This site on nucleotide-binding oligomerization domain 2 (NOD2) splicing variant type 2, from cypriniform fish, poses a mixed chemical problem. Hydrophobic side chains lie among charged residues and exposed loop backbone, so a binder has to cover greasy surface while leaving polar groups either in water or hydrogen-bonded.

Target sequence: MTAHQLILKQRAELLAVMCGGGSAEPLDCVLDLLLAWEILVWEDYLCIRVAEKPLCSNVRQLLDVMYDKGEDACSLLLAAMNQVLPEEQKAGLCFGKECAVVGKNRPDTATLTLLADRPVLVRKLRDNIDGALNALLTTGCFTIKDCDAVQLPVYTPSQQVTCLNTTLIHSCFLCVIKSLKFSVPHD

Starting design, a 69-residue minibinder: PEPVSSAEALKDVLQEHINKYLKENGGKVTEKELFRFSKKIIYKYMPYLYDYIADDISQVVVEVFKEQQ

Here is the predicted structure of the unmutated complex.
Amino acid sequence: MTAHQLILKQRAELLAVMCGGGSAEPLDCVLDLLLAWEILVWEDYLCIRVAEKPLCSNVRQLLDVMYDKGEDACSLLLAAMNQVLPEEQKAGLCFGKECAVVGKNRPDTATLTLLADRPVLVRKLRDNIDGALNALLTTGCFTIKDCDAVQLPVYTPSQQVTCLNTTLIHSCFLCVIKSLKFSVPHD
Amino acid sequence: PEPVSSAEALKDVLQEHINKYLKENGGKVTEKELFRFSKKIIYKYMPYLYDYIADDISQVVVEVFKEQQ
Repeated sequence: MTAHQLILKQRAELLAVMCGGGSAEPLDCVLDLLLAWEILVWEDYLCIRVAEKPLCSNVRQLLDVMYDKGEDACSLLLAAMNQVLPEEQKAGLCFGKECAVVGKNRPDTATLTLLADRPVLVRKLRDNIDGALNALLTTGCFTIKDCDAVQLPVYTPSQQVTCLNTTLIHSCFLCVIKSLKFSVPHD
Repeated sequence: PEPVSSAEALKDVLQEHINKYLKENGGKVTEKELFRFSKKIIYKYMPYLYDYIADDISQVVVEVFKEQQ
């Protein structure tokens, strides 16, 4: 069964588990993963995570956006929900096969660390976002442009955390690629 | 085996294929050829990527290659 078919068959159940707790935390964690995997870009995120709309409207938009992106996007969406949702909420759901490249040993360690205590991170950044951004700027991890982007006045604290996490993960992604080693041919 | 990040998985794939590509060409590869080959490998394993993201990654590949010459 394809990932498209699994999402279509299970749409009502997926919506219920993502919205049923009344918290946006499952949605925000799924979006963090999809941004970290580069299947979504920031413009996609802003179309899905609309603070003025009900949580279930945002989750429906996520399902629709990923469905329209294609089979690989649907597979990654299912993988993200499988990772984020507690085991007791996943009973009776099918998440399909993992994507070979992204899912070989998924999710990455940096992303897991940022997701492990996302509500604590939201509170800490709410209380001292200037201190956190100054530290990132001083170490060279962020530019002034990155700090300005995180602090846009229209962002909720949850959106600020997503922006910061995605920026860090993308920067870490490129740093990992910079560790490539090219061998001298032996012949 | 320990968990590997998506970035680490892509790096391992790129390293394996690019080193084979360099060996097959005797190390005589232009920057343009390497950029194009890198994008080919990226799309084989992450076919969903936006083109500008694949370009950014491939540019980093070329820059690393230049530094190691």

All structures and outcomes here are computed rather than measured, with each mutation's effect inferred from a model's assessment of the predicted interface.

## Round 1: S5I

The binder mutation S5I is predicted to be beneficial. In the binder's opening loop, serine rests against target D108, whereas isoleucine lies against target W37 and N105. A branched hydrocarbon probably suits the tryptophan ring, enough to outweigh the lost contact between binder I53 and target E38. S5I is carried forward.

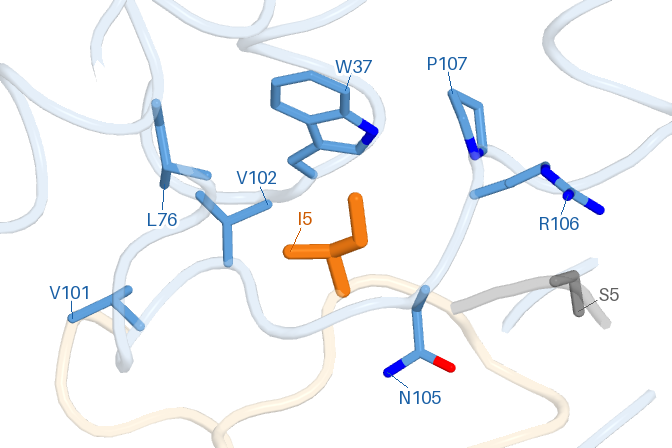
S5I near target W37, N105 and P107, with the old side chain gray, the new one orange and target residues blue. In every panel, a dashed line is a polar contact in that particular model; a bond that most other predictions lack is treated as absent in the text.

## Round 2: P3F+G27D

With P3F+G27D, the modelled interface deteriorates sharply. Binder loop residues P3 and G27 only graze target N105 and P185, respectively, yet the variant cannot be placed reliably. Proline and glycine have unusual backbone preferences, so altered loop shape is a possible cause, though neither mutation can be singled out.

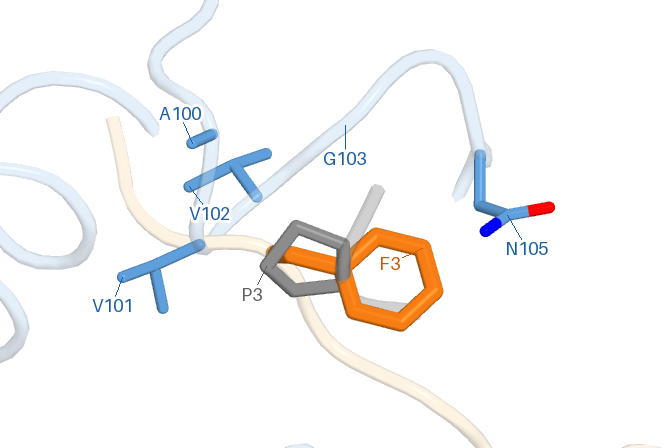
P3F overlaid on the earlier pose, near target V101, V102 and N105.

## Round 3: F65V

Predicted affinity falls with F65V. Both side chains reach target F182 from the binder's third helix, but valine presumably covers less of its ring. Nearby contacts shift too: binder V61 moves from target L180 to F182, and binder N19 loses its hydrogen bond to the target K181 backbone.

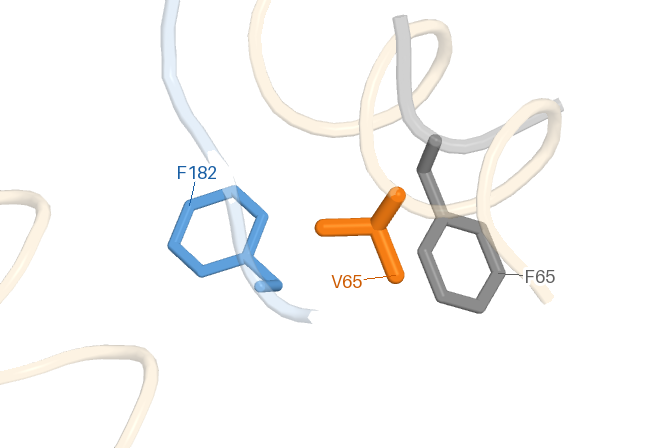
F65V beside target F182.

## Round 4: G27V

G27V is predicted to be strongly deleterious. The binder's glycine has only a glancing contact with target P185, and with valine no dependable binding arrangement emerges. The loop may need backbone angles that glycine adopts easily and a branched residue resists.

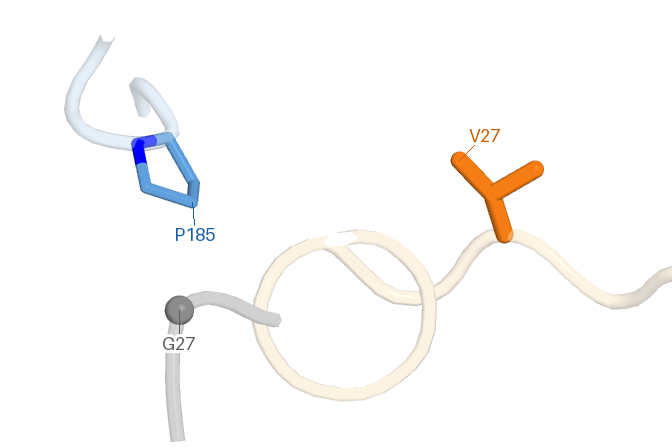
G27V overlaid on the earlier pose, beside target P185.

## Round 5: V4F+A7V

The predicted effect of V4F+A7V is strongly negative. Binder V4 sits against target N105, while phenylalanine merely brushes K104 and N105. In the binder's first helix, V7 keeps alanine's contacts with target D108, F173 and V176 and adds I177. Looser loop packing or crowding at position 7 could be responsible.

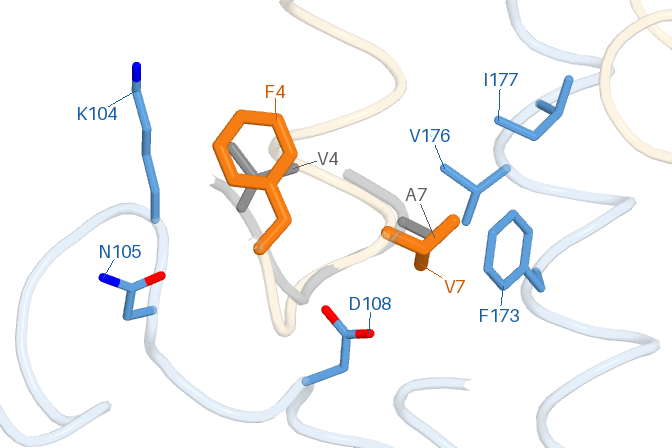
V4F+A7V with target K104, N105, D108, F173, V176 and I177.

## Round 6: I57E

I57E brings a steep fall in predicted affinity. Isoleucine in the binder's third helix covers target F173 and I177, and the glutamate variant's placement is uncertain. Burying a carboxylate here would probably strip away its water without offering a polar partner.

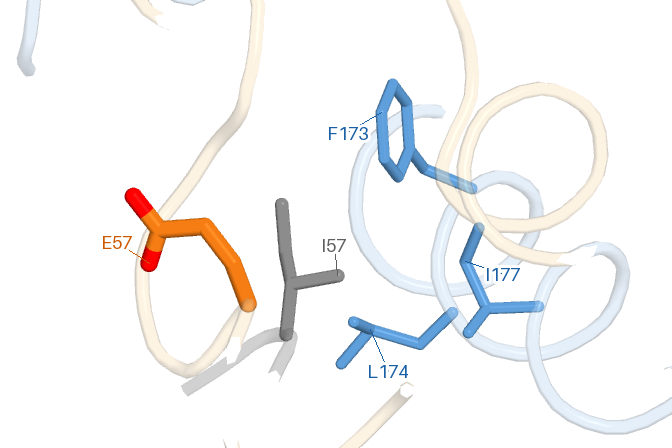
I57E overlaid on the earlier pose, facing target F173, L174 and I177.

## Round 7: E8S+Y48Q

Together, E8S+Y48Q are predicted to be highly deleterious. Binder E8 touches target V176, while binder loop residue Y48 lies against target E38, I39 and L76 and hydrogen-bonds to the W37 backbone. The variant yields no trustworthy complex. Glutamine can hydrogen-bond but lacks tyrosine's broad ring, a plausible loss, although E8S may contribute.

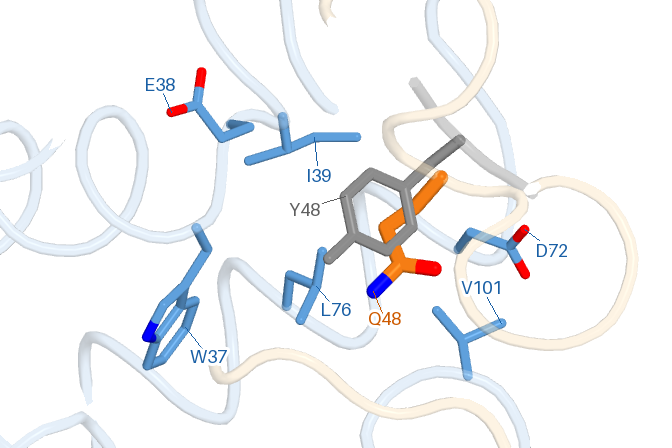
Y48Q overlaid on the earlier pose, among target W37, E38, I39 and L76.

## Round 8: K11V+M46W

Under K11V+M46W, the modelled interface deteriorates greatly. Binder K11 stretches from the first helix across target V176, S179 and L180, and binder loop residue M46 meets target F173. The new contacts cannot be read with confidence. Valine may be too short, tryptophan too bulky, or both.

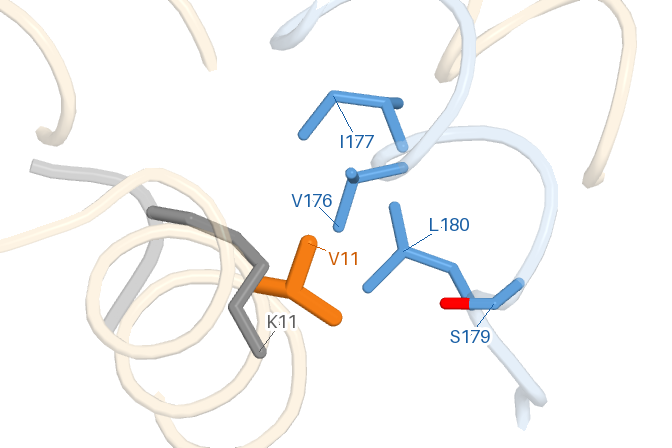
K11V with target V176, I177, S179 and L180.

## Round 9: I5N

I5N has a negative predicted effect. Asparagine still touches target W37 and N105, and adds a contact with L76 and a hydrogen bond to the N105 backbone. More contacts need not make a better interface: the cost of removing water from the amide may exceed what its hydrogen bond returns.

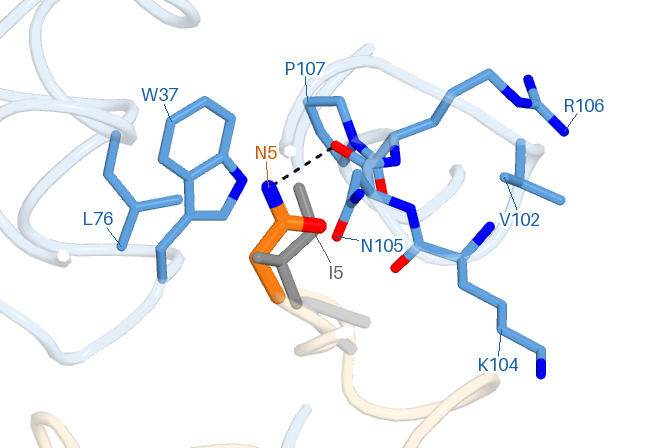
I5N among target W37, L76 and N105.

## Round 10: L10I+P47V

Predicted affinity drops sharply with L10I+P47V. Binder L10 rests on target F173 and I177, while binder P47 skims target D72, and the variant has no reliable docking position. Moving the side-chain branch could disturb the first helix's fit, and removing proline could loosen its loop. This round cannot separate the two.

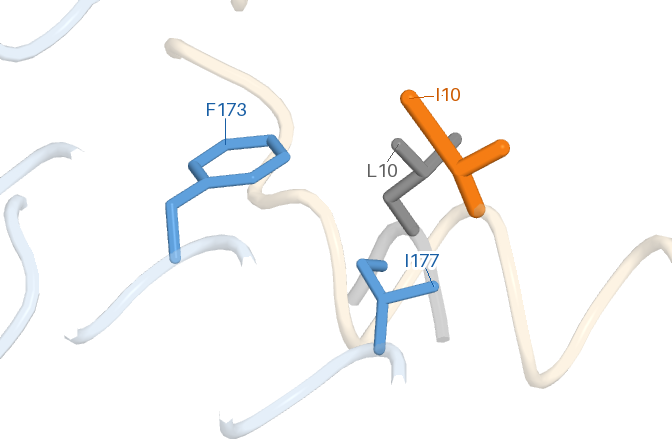
L10I overlaid on the earlier pose, beside target F173 and I177.

## Round 11: A7H

A7H is predicted to be roughly neutral. Histidine retains alanine's contacts, adds a hydrogen bond to target D108 and reaches target I169. Meanwhile, binder L10 loses target I177 and binder K11 loses target S179, so gains and losses may cancel. Position 7 can apparently hold a larger residue, which argues against size alone explaining its role in round 5. The best design so far keeps alanine.

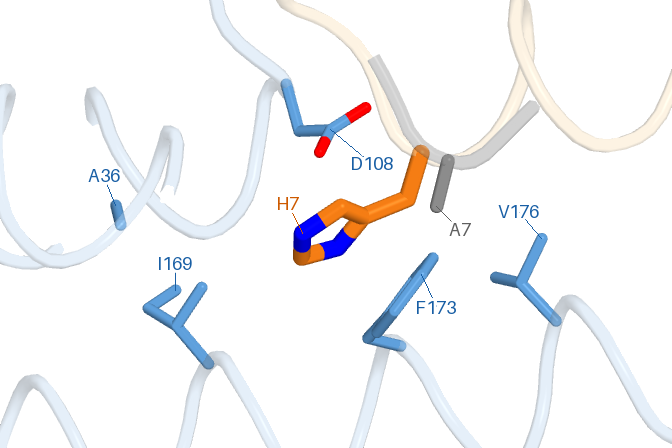
A7H with target D108, I169, F173 and V176.

## Round 12: P47K

The predicted effect of P47K is severely negative. Binder P47 hardly touches target D72, and although lysine might seem a natural partner for that acid, the variant cannot be positioned with confidence. Proline may instead matter for shaping the loop that presents binder Y48 and Y50.

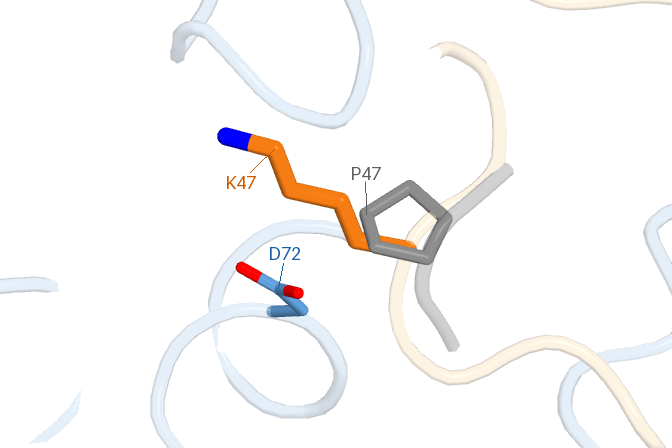
P47K overlaid on the earlier pose, near target D72.

## Round 13: V4K

V4K makes the modelled interface deteriorate badly. Valine lies against target N105, whereas the lysine variant gives no credible arrangement. A long, charged side chain may be a poor substitute for a compact one that steadies the binder's opening loop.

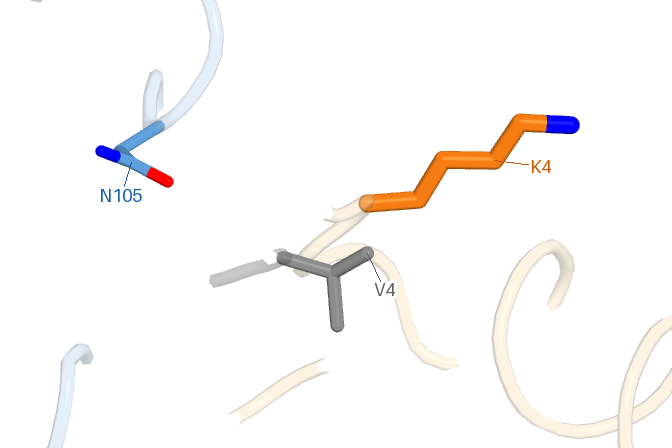
V4K beside target N105.

## Round 14: F65N

F65N is predicted to be very deleterious. Asparagine loses phenylalanine's contact with target F182, finds no lasting replacement, and the binder sits differently. Together with the milder setback from valine, this suggests that position 65 needs a large hydrophobic surface.

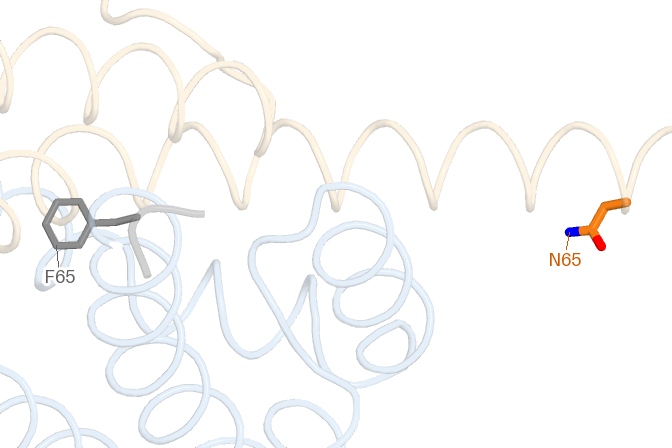
F65N with the old binder overlaid on the new pose and no target residue close enough to draw.

## Round 15: Q15E+V60L

Predicted affinity rises with Q15E+V60L. In the binder's first helix, E15 keeps glutamine's contact with target L180 and its hydrogen bond to the K181 backbone, but no longer lies against K181. In the third helix, L60 adds target L174 to valine's contacts with I177 and K178. Elsewhere, binder I5 gains a backbone hydrogen bond to target W37, and binder I57 loses target I177.

Leucine's longer reach may cover more hydrophobic surface, and glutamate may suit the nearby target lysines, but neither is tested alone. Both join S5I in the best design so far.

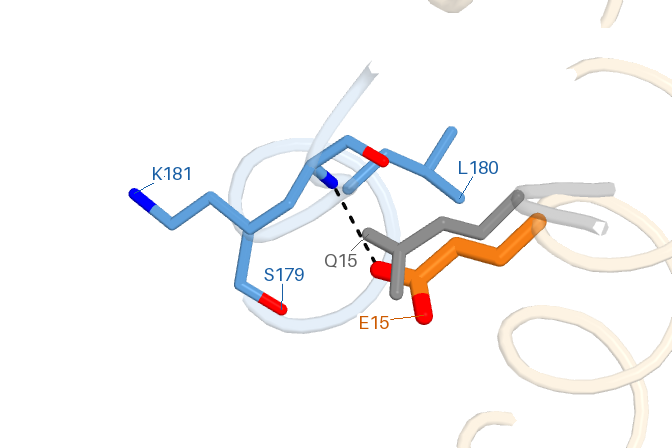
Q15E with target S179, L180 and K181.

## Round 16: V4T

For V4T, the predicted effect is large and negative. Binder V4 now only brushes target N105, yet the threonine variant cannot be placed dependably. The contacts do not explain this. Since threonine has nearly valine's shape, the added polarity may be the difficulty.

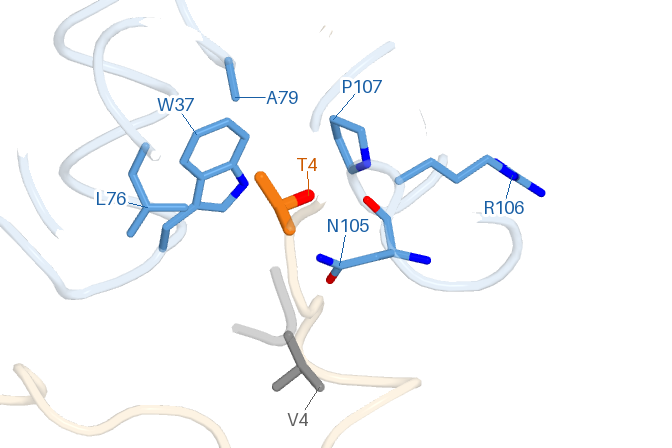
V4T overlaid on the earlier pose, near target W37, N105 and P107.

## Round 17: A7S+F35Y

The modelled interface deteriorates with A7S+F35Y. Serine preserves alanine's contacts and adds a hydrogen bond to target D108. Position 35, in the binder's second helix, makes no consistent target contact with either side chain. A hydroxyl may be costly beside target F173 and V176, or tyrosine may affect the binder's fold; the cause remains open.

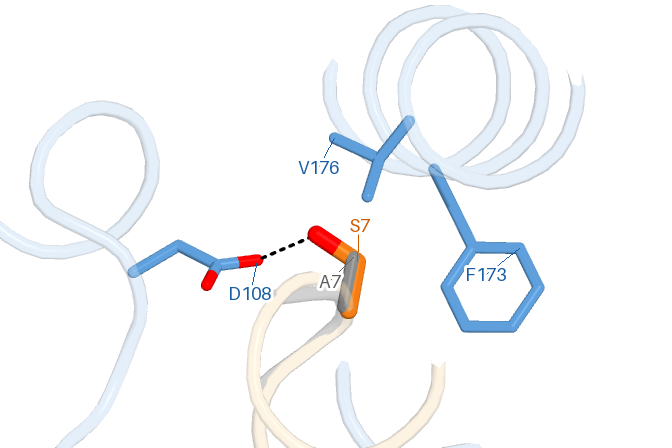
A7S with target D108, F173 and V176.

## The final design

The overall best is the design from round 15, carrying S5I+Q15E+V60L. Its interface is confidently predicted and is modelled as far better than the starting one.

Final sequence: PEPVISAEALKDVLEEHINKYLKENGGKVTEKELFRFSKKIIYKYMPYLYDYIADDISQLVVEVFKEQQ

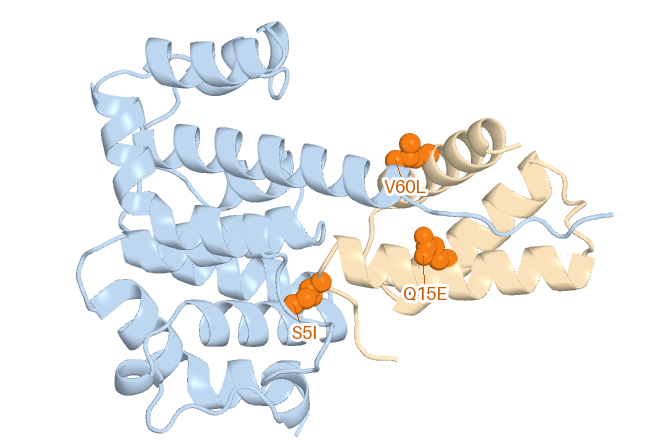
The final complex, with the target pale blue, the binder pale orange and the side chains of S5I+Q15E+V60L as orange spheres.

## What this target wants

The predictions favor hydrophobic cover for target F173, L174, V176 and I177, supplied by binder A7, L10, I57 and L60. They also favor a large aromatic residue at binder position 65, which joins I18, L22 and V64 around target F182. Beside target W37, isoleucine at binder position 5 fares better than serine or asparagine.

Polar contacts border these patches in the model. Binder E15, N19 and Q68 hydrogen-bond to the target backbone from L180 to S183. Binder Y48 and Y50 combine ring packing with hydrogen bonds, the first to the target W37 backbone and the second to target D44 and K69.

The predictions favor keeping binder V4, G27 and P47 despite their sparse contacts, perhaps because they shape the loops. They argue against a negative charge at binder position 57, smaller side chains at 65, and giving up hydrophobic character at 5 for an extra hydrogen bond.